Client: Which surface of the target does this minibinder cover?

Consultant: A largely helical patch on the SEC7 domain of Saccharomyces cerevisiae ARF guanine-nucleotide exchange factor 1, where hydrophobic side chains are flanked by charged ones. All structures and binding outcomes here are computed predictions, not measurements.

Client: Here is the target sequence: FNEKAKKGIQMLIEKGFIDSDSNRDIASFLFLNNGRLNKKTIGLLLCDPKKTSLLKEFIDLFDFKGLRVDEAIRILLTKFRLPGESQQIERIVEAFSSKYSADQSNDKVELEDKKAGKNGSESMTEDDIIHVQPDADSVFVLSYSIIMLNTDSHN

And here is the starting three-helix binder: SEEEERQLRSLFEILMRRIEMARRRAGSNRAVLRFLDQHEAANRKEFPIALREGPTARLDEAERELSAILDDYRREAQ

Here is the predicted structure of the unmutated complex.
């Protein structure tokens, strides 16, 4: 049990520092205070299927713009420890992949602007730019593979 | 151990299911389909090795292959 982290969160709610009904407030607390909290407990709280909104609010606090997927995963995992169950990992990676893909939207626009200087392979160049933005499914697949092949090293 | 193998098999099954879902959603997007095909092939090659030798033994090589696939995907994005 991670009673220390649960008691700490409960005390902060009782003292009015965070609102127990606000997943945004709880997520912000976990994000800013992960260094003083049990990261395994944070991971278990985030993967709770009853707390879908908490996971989303927590992931939304990151900024993955301009990062490679592997770099973004490393930053994500500085804030909590992945749970061991594959379906729990799937839930977290799904939220991560959606957020990562959404954060790269500005890069798609920037890449299209950079393309304007090339001539000679219009269809290939346009296909390359259209394919530049990593969709959430591709990010999920890559991220999940990285985690699967690194499972023992992340324990 | 048998528990580690069961967990690894469960992870692989989820990965294969999500690759198939991603392929169906990609439609005619050739860069995504190429990425998914390369990624599936890499994982199908590495999974039986990871089962036999353990994930740690294959970590650096598998990570290098997946990173190369990601770099190709990002380079096409440039």
């Amino acid at each position: 049990f991670n009673e220390k982290a649960k008691k700490g969160i409960q005390m902060l709610i009782e003292k009015g520092f965070i609102d127990s009904d606000s997943n945004r407030d709880i997520a912000s607390f976990l994000f800013l205070n992960n260094g003083r909290l049990n990261k395994k407990t944070i991971g278990l709280l985030l993967c709770d299927p009853k707390k879908t909104s908490l996971l989303k609010e927590f992931i939304d606090l990151f900024d993955f713009k301009g990062l490679r997927v592997d770099e973004a995963i490393r930053i994500l995992l500085t804030k909590f420890r992945l749970p061991g169950e594959s379906q729990q990992i799937e839930r977290i990676v799904e939220a991560f992949s959606s957020k990562y893909s959404a954060d790269q939207s500005n890069d798609k626009v920037e890449l299209e602007d950079k393309k304007a200087g090339k001539n000679g392979s219009e269809s290939m160049t346009e296909d390359d730019i259209i394919h530049v933005q990593p969709d959430a499914d591709s990010v999920f697949v890559l991220s999940y593979s990285i985690i699967m092949l690194n499972t023992d090293s992340h324990n | 151990s048998e528990e580690e193998e069961r967990q690894l098999r469960s992870l692989f099954e989820i990965l294969m299911r999500r690759i198939e879902m991603a392929r169906r959603r990609a439609g005619s997007n050739r860069a995504v389909l190429r990425f998914l095909d390369q990624h599936e092939a890499a994982n199908r090659k590495e999974f039986p090795i990871a089962l036999r030798e353990g994930p740690t033994a294959r970590l650096d090589e598998a990570e290098r292959e997946l990173s190369a696939i990601l770099d190709d995907y990002r380079r096409e994005a440039q």

What does H39M do?

Consultant: The binder's His39, on helix 2, lies against target Val141 and Leu142, hydrogen bonding to the Val141 backbone and to Ser145. The mutation is predicted to strengthen binding greatly. Met39 keeps the packing without those bonds, so a flexible, nonpolar chain probably suits this hydrophobic spot better. This design becomes the parent, the best so far and the base for further mutations until something improves on it.

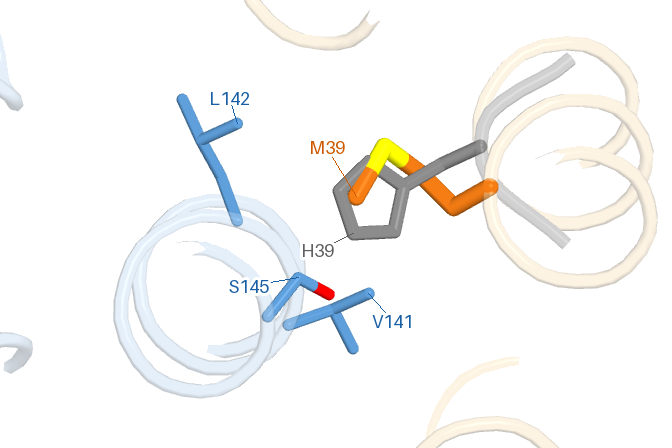
H39M, with the old side chain in gray, the new one in orange, and target Val141, Leu142 and Ser145 in blue. Here and below, any dashes link polar atoms that lie close in one sampled model; the text goes by what most predictions agree on, which may be fewer bonds.

Client: What about I14T+R25K+F35N?

Consultant: On binder helix 1, Ile14 touches target Ser86, Gln87, Glu90 and Tyr144, while Arg25 pairs with target Asp137. Phe35, on helix 2, meets target Ser138. The calculation disfavors the combination. Lys25 keeps the salt bridge, but Thr14 reaches only Glu90 and Tyr144, and Asn35 just grazes Ser138. Lost packing is a plausible cause, though no single mutation can be blamed.

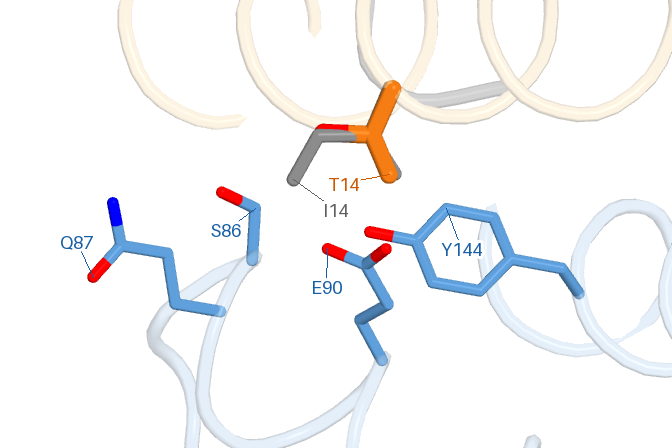
I14T beside target Ser86, Gln87, Glu90 and Tyr144.

Client: And P55G?

Consultant: Pro55, in the loop before binder helix 3, rests on target Leu149 and Thr151. The swap is predicted to be neutral. Gly55 only brushes those residues and Asn150, while the binder's Glu3 and Glu4 gain contacts at the target's C-terminal end. The proline ring appears dispensable.

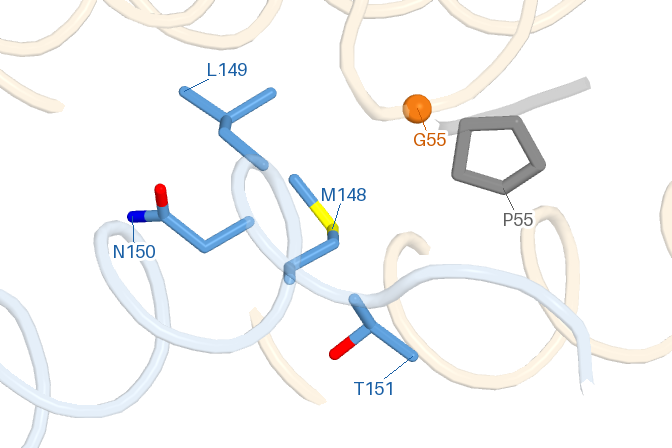
P55G with target Met148, Leu149, Asn150 and Thr151.

Client: How does T56K fare, next door?

Consultant: The binder's Thr56 makes only glancing contact with target Thr151 and Asp152. Lysine is predicted to be deleterious. It finds no stable partner, and the binder shifts, taking its Leu8 and Phe12 off target Met148. The cost may come from that disturbance of helix 1.

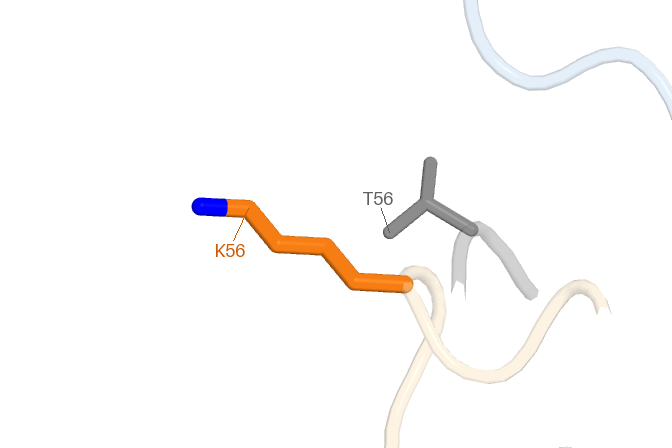
T56K, with the old binder overlaid on the new pose and no target residue near enough to draw.

Client: What happens with N43L?

Consultant: Asn43, on binder helix 2, hydrogen bonds to target Ser145. This mutation is predicted to weaken binding. Leu43 still touches the serine but cannot bond to its hydroxyl, which suggests that a polar partner is useful here. The salt bridge from binder Arg17 to target Glu90 also disappears.

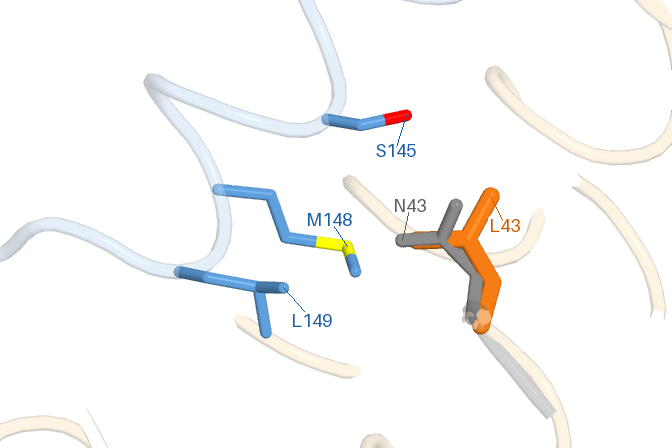
N43L near target Ser145, Met148 and Leu149.

Client: And R18K?

Consultant: Arg18, on binder helix 1, forms salt bridges with target Glu90 and Glu94 and leans on Phe140. Lysine is strongly disfavored by the calculation. No reliable binding arrangement emerges, so its contacts are uncertain. Presumably charge alone is insufficient, and arginine's longer reach and broad guanidinium group are needed to span the glutamates.

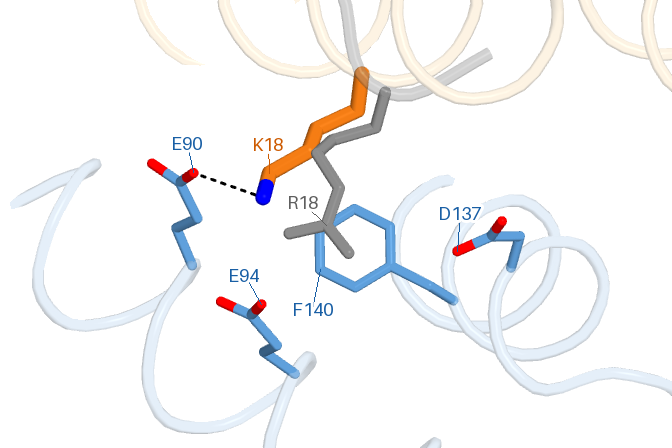
R18K with target Glu90, Glu94, Asp137 and Phe140.

Client: Returning to position 39, what does M39W give?

Consultant: The parent's Met39 sits against target Val141 and Leu142. Tryptophan is predicted to weaken binding sharply. It keeps that packing and hydrogen bonds to the Val141 backbone and Ser145, as histidine does, but the binder moves and loses contacts elsewhere. Both ring side chains trail methionine, so an adaptable fit seems to matter more here than those bonds.

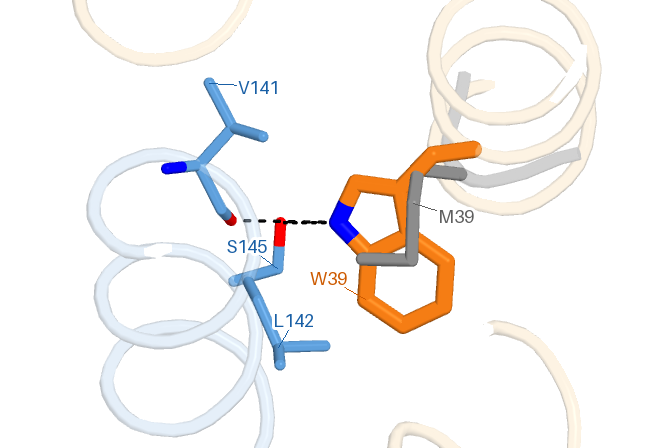
M39W against target Val141, Leu142 and Ser145.

Client: What about L59Y?

Consultant: Leu59, early in binder helix 3, touches target Asn150. The calculation is indifferent to this change. Tyr59 adds a hydrogen bond to Asn150, while polar contacts elsewhere drop out, including binder Ser10 with target Ser86. The gains and losses may cancel.

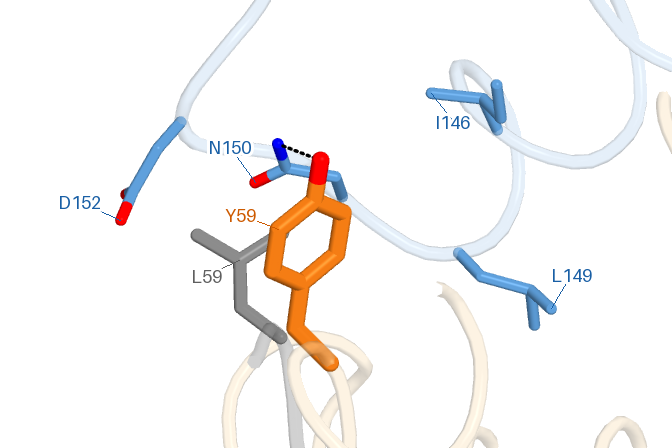
L59Y with target Ile146, Leu149, Asn150 and Asp152.

Client: And I19W?

Consultant: Ile19, on binder helix 1, contacts target Val141. Predicted binding is essentially unchanged. Trp19 meets the same valine, so there seems to be room for a larger hydrophobic group, but no reward for it.

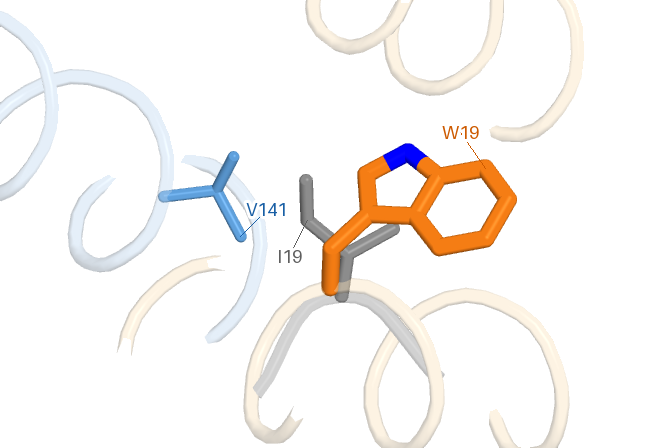
I19W beside target Val141.

Client: How does A22H compare with the parent?

Consultant: Ala22, further along that helix, lies against target Asp137. Histidine is predicted to be highly deleterious. It hydrogen bonds to target Asp135 and Asp137, so the local contacts do not explain the result. Perhaps a bulky ring fits poorly so close to the target, or stripping water from the carboxylates costs more than the bonds return.

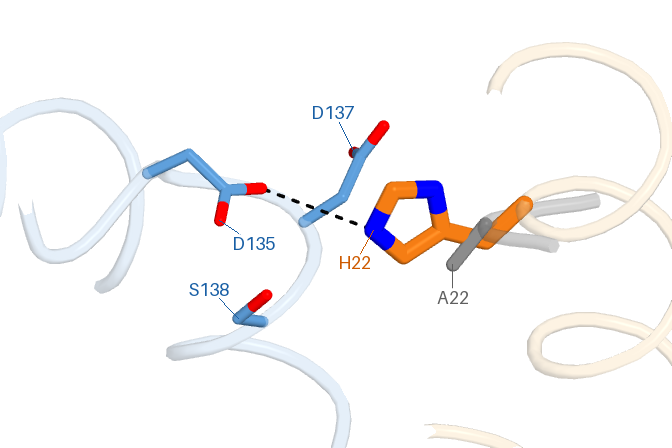
A22H with target Asp135, Asp137 and Ser138.

Client: What comes of I19F+F35Q+Q78Y?

Consultant: In the parent, Ile19 touches target Val141, Phe35 touches target Ser138, and the terminal Gln78 has no lasting partner. Together the mutations are heavily disfavored by the calculation. Phe19 stays on Val141, Gln35 hydrogen bonds to Ser138, and Tyr78 reaches target Val132. Both designs that make binder Phe35 polar fall behind, hinting that its ring matters, but neither isolates that change.

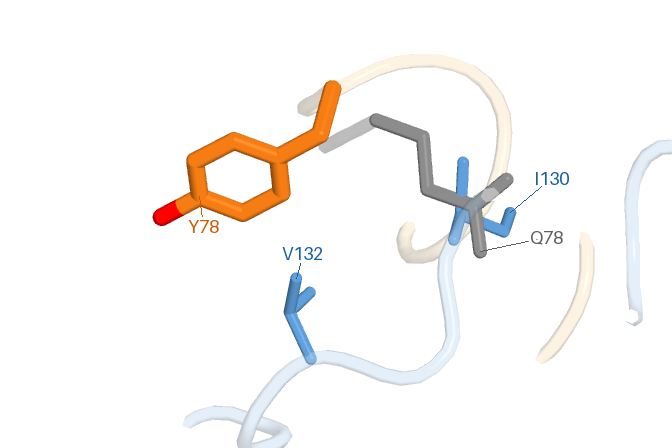
Q78Y near target Ile130 and Val132, with the old binder overlaid on the new pose.

Client: What does L59G do?

Consultant: It removes the binder side chain that rests on target Asn150. The effect is predicted to be slightly beneficial, so the parent now carries H39M+L59G. Gly59 hardly reaches target Leu149 and Asn150, and the contacts offer no clear reason for the gain. With tyrosine neutral, packing from this position probably contributes little.

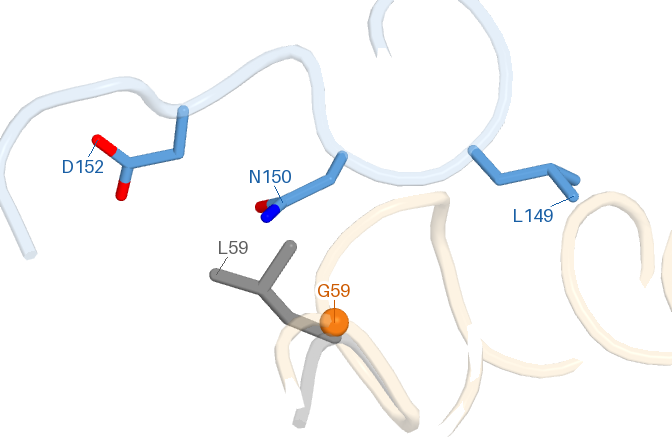
L59G with target Leu149, Asn150 and Asp152.

Client: And Q7H+E63L+S67N?

Consultant: Gln7, on binder helix 1, skims target Gly84. On helix 3, Ser67 skims target Leu142, and Glu63 has mixed surroundings on the target: a salt bridge to Arg74, a hydrogen bond to Asn150, packing against Ile146, and the like charge of Asp70 nearby. The calculation favors this set, and all three mutations join the parent.

His7 hydrogen bonds to the Gly84 backbone, Leu63 keeps only the Ile146 contact, and Asn67 lightly touches target Arg68 and Asp70. Binder Phe47 also settles on target Met148. Relief of charge repulsion and the new bond could both help, but their contributions cannot be separated.

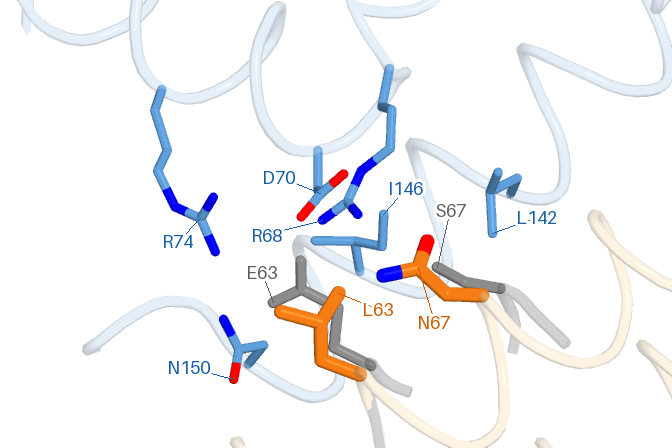
E63L+S67N among target Arg68, Asp70, Arg74, Leu142, Ile146 and Asn150.

Client: What about F47V?

Consultant: The binder's Phe47, on helix 2, now lies on target Met148. Valine is predicted to be neutral. It keeps that contact, and binder Leu8 also reaches Met148, so a smaller hydrophobic residue apparently suffices.

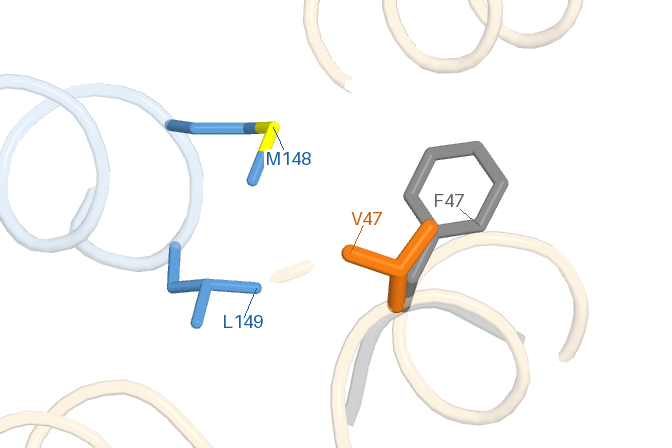
F47V beside target Met148 and Leu149.

Client: How does L15Y turn out?

Consultant: Leu15, on binder helix 1, nestles among target Val141, Tyr144 and Ser145. A large weakening of binding is predicted. Tyr15 touches Val141, Tyr144 and Met148 and hydrogen bonds to Ser145, but binder Ile14 leaves target Gln87, and binder Phe47 leaves Met148. The larger ring probably crowds this central site and disturbs neighboring packing.

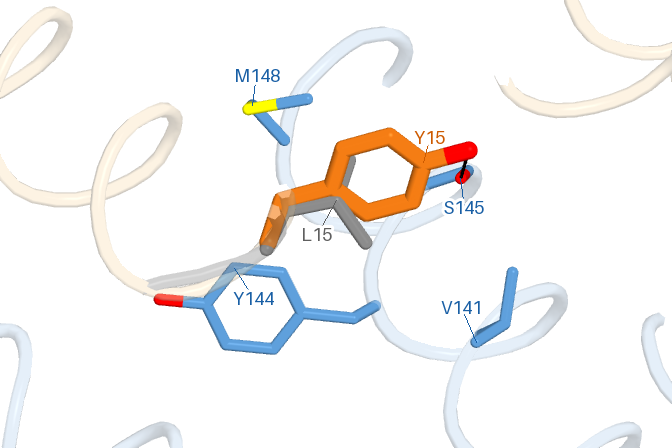
L15Y with target Val141, Tyr144, Ser145 and Met148.

Client: And P55L?

Consultant: In this parent, Pro55 is only loosely in touch with target Met148, Leu149 and Thr151. Leucine is neither favored nor disfavored by the calculation. It lies against target Leu149, Thr151 and His154, while binder Ala62 loses Leu149. Glycine is also neutral in the earlier parent, so this loop position seems tolerant.

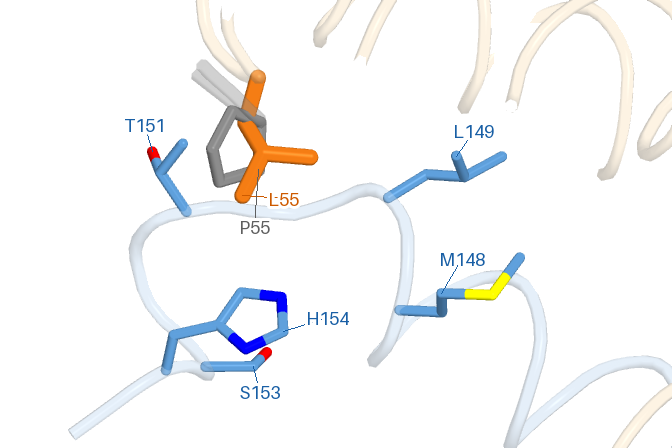
P55L near target Met148, Leu149, Thr151, Ser153 and His154.

Client: Which design comes out best overall?

Consultant: The one carrying Q7H+H39M+L59G+E63L+S67N, which is greatly favored over the start by the calculation and has a confidently modelled interface. Its sequence is: SEEEERHLRSLFEILMRRIEMARRRAGSNRAVLRFLDQMEAANRKEFPIALREGPTARGDEALRELNAILDDYRREAQ

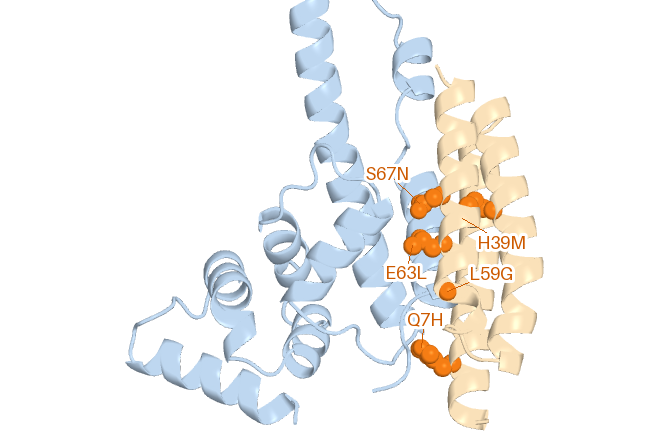
The whole final complex, with the target in pale blue, the binder in pale orange, and side chains that differ from the start as orange spheres.

Client: So what does this target want from a binder?

Consultant: The predictions favor well-fitted nonpolar side chains along the target helix from Val141 to Leu149, supplied by binder residues such as Leu11, Leu15, Met39, Leu63 and Leu66. The clearest preferences are for flexible methionine at 39 and for leucine over tyrosine at 15. Leu63 is supported only together with His7 and Asn67.

Around that core, they favor binder Arg18 spanning target Glu90 and Glu94, binder Asn43 bonding to target Ser145, and a small residue at binder position 22, against target Asp137. Keeping the binder's Ile14 and Phe35 looks prudent, though that evidence comes from combined mutations. Binder positions 19, 47, 55 and 59 accept changes in size.

The predictions argue against large rings at binder positions 15, 22 and 39, lysine at 18 or 56, and leucine at 43. At the snug sites on this surface, they favor a side chain that fits over a bulkier one that adds hydrogen bonds.